# A minibinder on the flank of an Idiomarina helix bundle

The surface we are looking at is largely helical, with a water-loving stretch at one end, small alanines and acidic side chains in the middle, and a greasy patch at the other end. It belongs to a four helix bundle protein from Idiomarina. Every structure and binding verdict here comes from computation, not experiment.

The target: MSYKKLRVWQGAMEIAVEVLRLAEPCRNFALVDQIRRSAISVPSNIAEGITRESEKEKNHFLNIAKASNAELETQLLIAMELGYFEQDVCKRLLQQQQKVNFQLHHLKNKVALKARPT

Our 91-residue starting binder: SLRTIALNRGLKGIAQADDAEELEINYGAHQRSAELFIEVLEHRIEKAKKKGTKKAKKRIKDLRRQIKDIRKDMKKAEKRFKRRQKELKKQ

Folding the sequences together gives this model.
Amino acid sequence: MSYKKLRVWQGAMEIAVEVLRLAEPCRNFALVDQIRRSAISVPSNIAEGITRESEKEKNHFLNIAKASNAELETQLLIAMELGYFEQDVCKRLLQQQQKVNFQLHHLKNKVALKARPT
Amino acid sequence: SLRTIALNRGLKGIAQADDAEELEINYGAHQRSAELFIEVLEHRIEKAKKKGTKKAKKRIKDLRRQIKDIRKDMKKAEKRFKRRQKELKKQ
């Protein structure tokens, strides 16, 4: 199954693209570099997880995607508090990030269920 | 607060980890996030010290209390990590 059809990957990509555009004028902010890396890591690790064949490899990459998404939450909260990004934009990104978090939880459960006979 | 919600979500991820690798990943992410929150609060304390006003001194006291609370959360996370680690070894 192509990972590009998954809503969780599409949502993570939308967040990554928006974060990269917001970060473009902020070249001197180390926090913004961390945000950029975390935002890219989420869809990248979803794609890795989906393309691997073994449940163990899928679980490994999906765990990294979930952790990267959690770190992104912290970094966006700090960026909003420090005023690096506009508050309404940060709040919208945080809502999208929480939706991705929920979808990652369900995707991981689906991978685990496929590995078990019914 | 949004910080408290984020930290509580991290504590749940440690308690609910299904294997040792997930546990390590979730614990590491939680502790890194907590440390980043502390770093920001410490920076705000240093800025407030430069102002020297009565309001700034009260703010420093509150910020220090918040740092202590986050450090307590980090210790709670460590205890949950060790407990969950033992539980997974019994499986």

Each design mutates the parent sequence, meaning the best one so far, and is judged against it.

## Around the target's acidic middle

We begin with binder mutations R9T, E21D and R32Y. Their predicted affinity trails the parent's by far. In the parent, R9 and R32 form salt bridges with the target's E73 and E71, and E21 hydrogen-bonds to its H60. Both positive charges disappear and the acid shortens. The variant has no reliable placement on the target, so explanations are inferences from the old contacts.

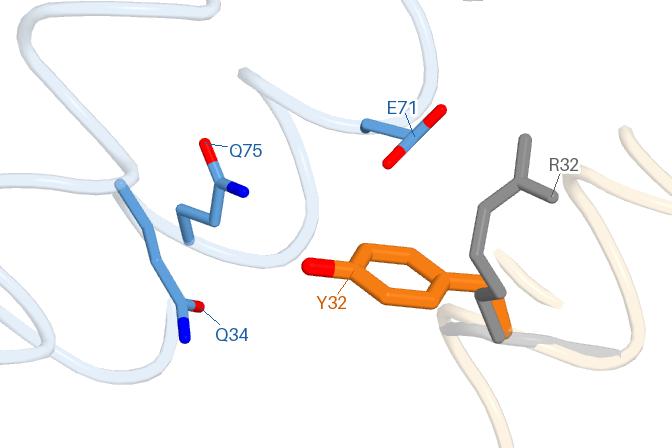
R32Y laid onto the parent's pose near target Q34, E71 and Q75, with the old side chain gray, the new one orange and target residues blue. The close-ups each come from a single predicted structure, whose polar contacts are dashed; the text goes by what most predictions agree on, which may be fewer bonds.

With A6P, E22L and R32E, the complex is likely much looser. Binder A6 rests against target E73, and proline could disrupt its helix. Leucine cannot keep E22's salt bridge to target K108, while E32 would face target E71, acid against acid.

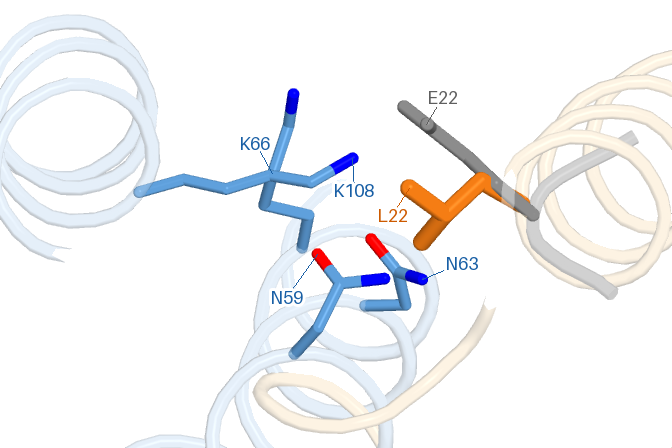
E22L laid onto the parent's pose, with target N59, N63, K66 and K108.

After R9Y, A29G and R32E, modelled binding moves sharply downward. Both arginine bridges are forfeited again, and glycine removes the methyl group that binder A29 sets against target A67 and E71.

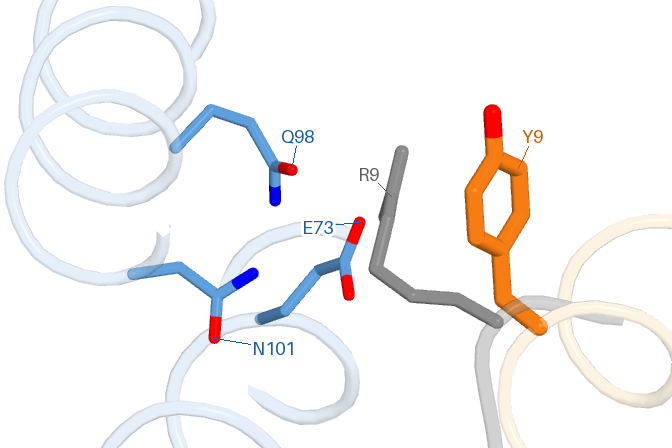
R9Y laid onto the parent's pose, with target E73, Q98 and N101.

Next come A29P, R32K and L36E. The predicted hold is far looser. Lysine keeps the charge, but proline probably distorts binder helix 2, and glutamate puts a charge where L36 meets the target's greasy I78. We cannot tell whether lysine alone would serve.

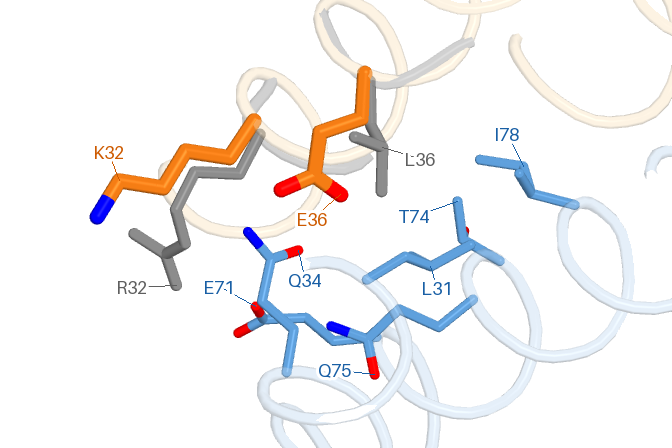
L36E and R32K laid onto the parent's pose, with target L31, Q34, E71, T74, Q75 and I78.

## Along the binder's second helix

The affinity expected from E21Y, A29G and S33P falls far below the parent's. Binder S33 hydrogen-bonds to target T74, which proline cannot do with its side chain. Glycine and proline a turn apart may also unsettle the helix, while tyrosine crowds target H60.

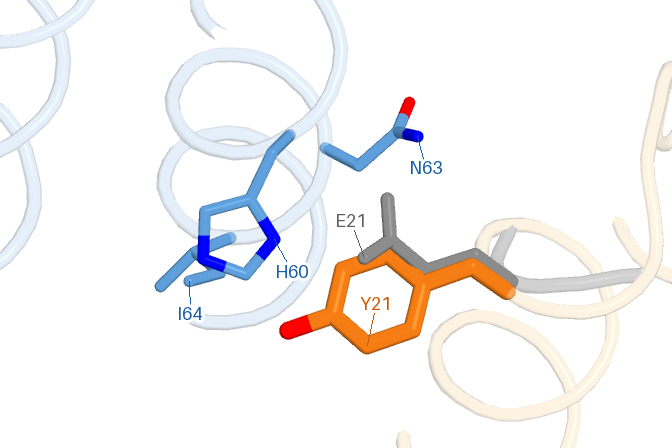
E21Y laid onto the parent's pose, with target H60, N63 and I64.

Bring in R9T, E21Q and E22Y, and the complex is likely much looser. Glutamine might still hydrogen-bond to target H60, but the binder gives up its charge pairs with target E73 and K108.

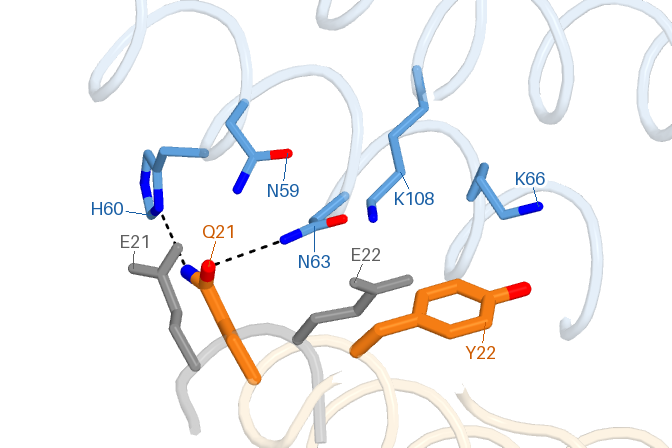
E22Y and E21Q, with target N59, H60, N63, K66 and K108.

With E22D, A29I and S33R, computed binding moves downward, and no dependable pose emerges. Aspartate may fall short of target K108. The binder's small A29 and S33 lie close against target A67 and T74, where larger side chains could wedge the helices apart.

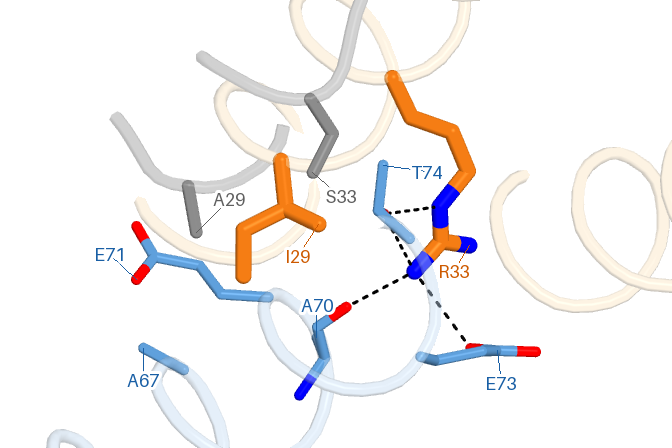
S33R and A29I, with target A67, A70, E71, E73 and T74.

Now take E21K, I25V and L36V. The modelled hold loosens greatly. The charge facing target H60 reverses, and the valines shorten side chains that touch target N63 and I78, perhaps leaving gaps.

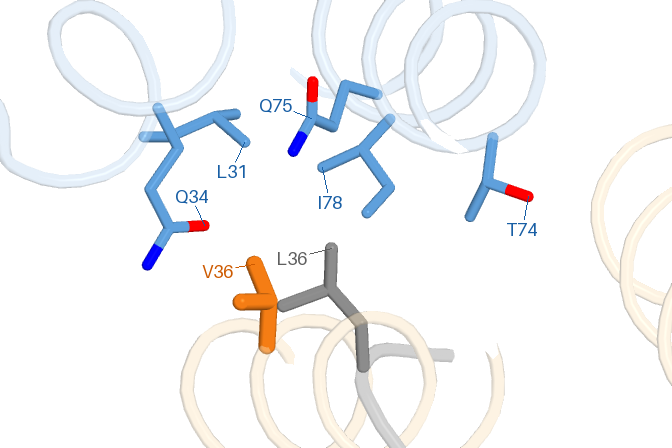
L36V, with target L31, Q34, T74, Q75 and I78.

## Helix 1, the loop and the neighboring helix face

For A6S, D19N and R44E, predicted affinity trails the parent's. Serine makes the binder's contact with target E73 more polar. Binder D19, in the loop, and R44 only graze target N59 and E81, though a new glutamate could repel E81. These light contacts leave the result largely unexplained.

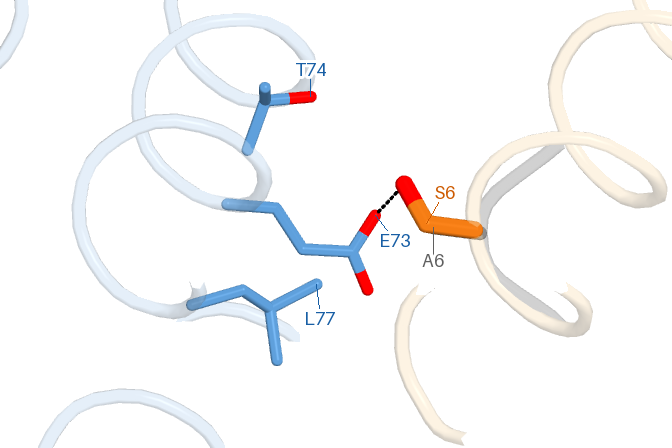
A6S, with target E73, T74 and L77.

With E22S, A29H and R32H, the complex is likely far looser. Serine and mostly neutral histidine are poor substitutes in the bridges to target K108 and E71, and a ring must fit where binder A29 sat.

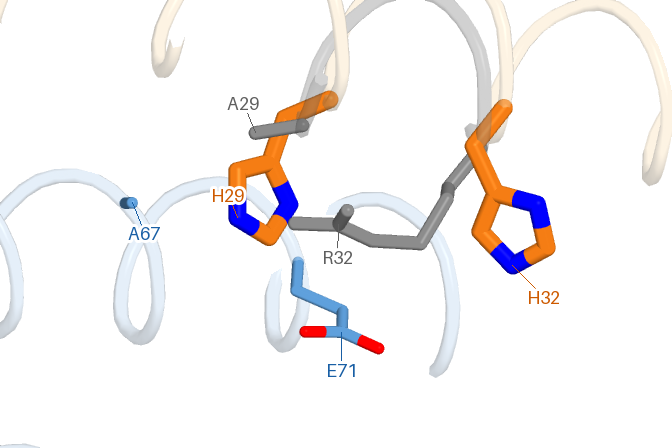
A29H and R32H, with target A67 and E71.

After K12Q, G13S and N26M, modelled binding moves sharply upward, and this becomes the parent sequence. None of the original residues holds a steady contact, nor do the new Q12 and S13. M26, however, lies against target K66 and A67, where its flexible, nonpolar chain plausibly fills unused space. Binder E22 adds a salt bridge to K66, and R9 now leans on target Q98. Serine may also steady helix 1, so methionine cannot take sole credit.

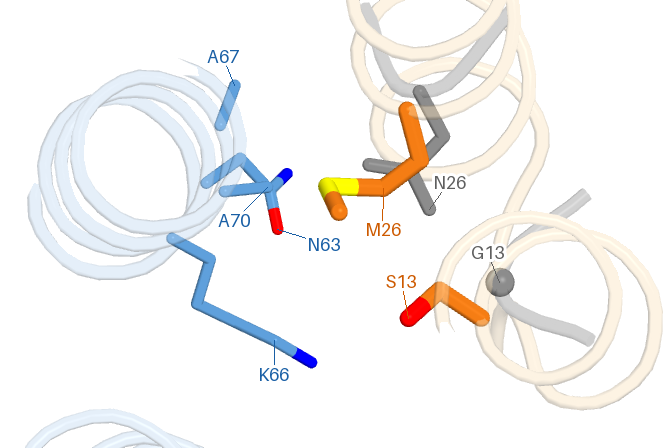
N26M and G13S, with target N63, K66, A67 and A70.

On that parent we make R9Y, E21I and L36I. The predicted hold is much looser, with no reliable pose. Tyrosine abandons the bridge to target E73, I21 cannot keep the hydrogen bonds to target H60 and N63, and I36 changes the shape presented to target I78.

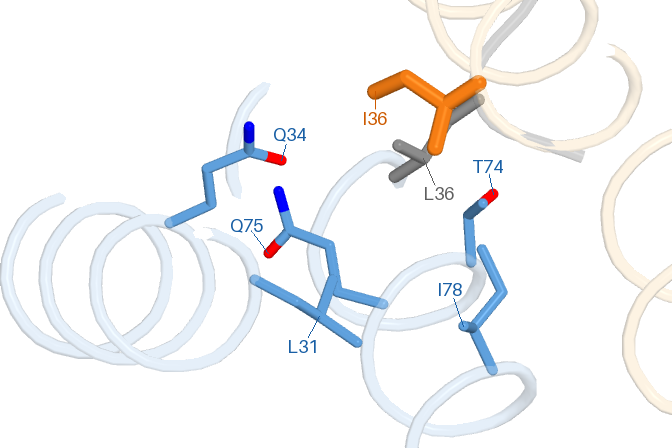
L36I laid onto the parent's pose, with target L31, Q34, T74, Q75 and I78.

With A6V, D18T and E42R, predicted affinity far exceeds the parent's, and we carry all three forward. Binder A6 touched target E73, whereas the larger valine meets T74. In the loop, D18 only brushed target K108 and N109, but T18 hydrogen-bonds to K108. Position 42 makes no steady contact either way.

Elsewhere, binder L2 gains target I78 and E81, and R9 settles against E73 while leaving Q98. Binder S33 loses its hydrogen bond to T74, and L36 leaves I78. A better seating of helix 1 and the loop may outweigh these losses, though no mutation is tested alone.

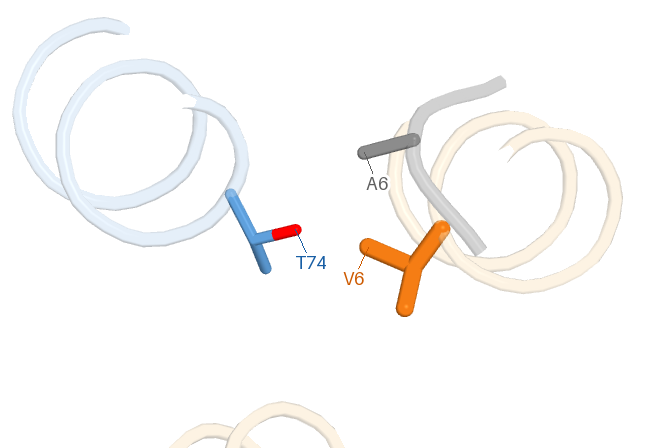
A6V beside target T74, with the old binder laid onto the new pose.

## Helices 2 and 3

With I25F, A29E and R32T, the complex is likely far looser. Phenylalanine may be too bulky where binder I25 meets target N63 and I64. Glutamate replaces a small side chain beside target E71, just as threonine removes the bridge to that acid.

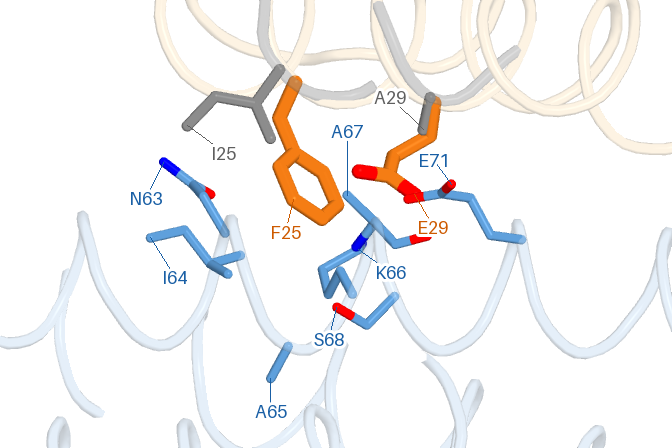
I25F and A29E laid onto the parent's pose, with target N63, I64, A65, K66, A67, S68 and E71.

After H43G, A56G and R65K, computed binding moves neither up nor down to any real degree, so the parent stays. None of these binder positions steadily touches the target, before or after, although binder L36 regains target I78.

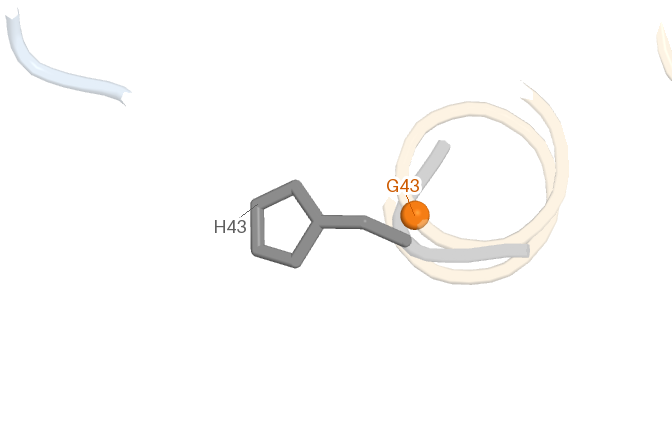
H43G, with no target residue close enough to be drawn.

Now consider I25L, F37L and K89A. The predicted hold is about the same, and we keep the parent. Binder L25 retains target N63 and I64, L37 keeps I78 and adds T74, and position 89 stays out of contact. In helix 1, R3 picks up target L77 and a bridge to E81, and V6 touches E73. Meanwhile L2 leaves I78 and E81, and R9 lies less closely against E73. These exchanges seem to balance.

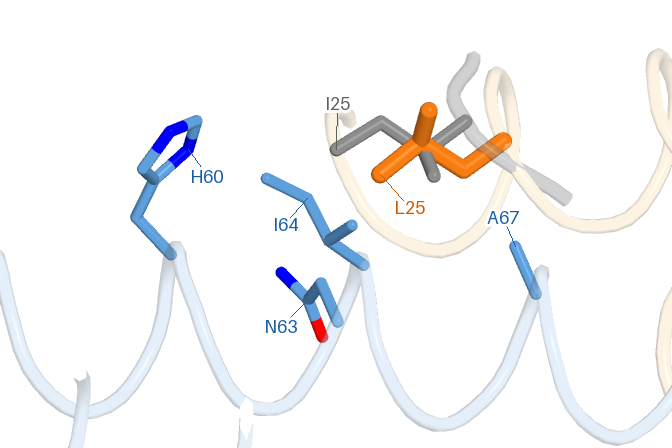
I25L, with target H60, N63, I64 and A67.

## The interface as a whole

The best design carries A6V, K12Q, G13S, D18T, N26M and E42R. It is predicted to bind far better than the start, in a confidently modelled pose.

Its sequence: SLRTIVLNRGLQSIAQATDAEELEIMYGAHQRSAELFIEVLRHRIEKAKKKGTKKAKKRIKDLRRQIKDIRKDMKKAEKRFKRRQKELKKQ

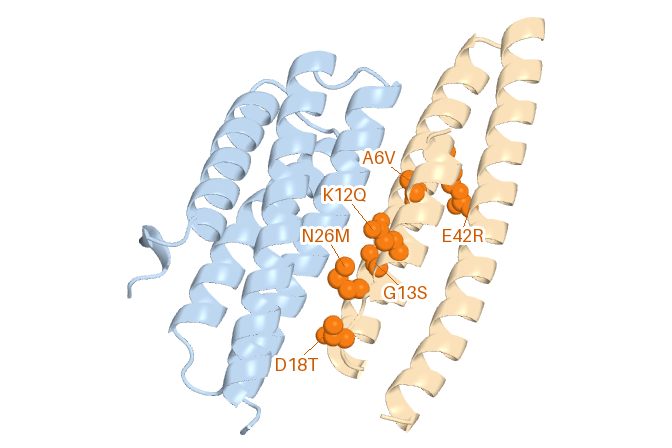
The final complex, with the target pale blue, the binder pale orange and side chains that differ from the start as orange spheres.

So what does this target want? With mutations always grouped, we are reading patterns. The predictions favor binder arginines at 9 and 32 facing target E73 and E71, and glutamates at 21 and 22 facing H60 and the lysines K66 and K108. In the binder's loop, T18 and D19 supply polar partners for target K108 and N59.

They also favor nonpolar binder side chains of fitting size: leucine at 2 by target L77 and I78, valine at 6 by T74, and methionine at 26 across K66 and A67. Binder L36 lies against target L31, Q34 and Q75. Isoleucine or leucine appears to serve at binder position 25, and phenylalanine or leucine at 37. Keep alanine at 29 and a small residue at 33, where the helices come close. Avoid prolines in the contacting helices, bulk at those close spots, and removing or reversing the paired charges.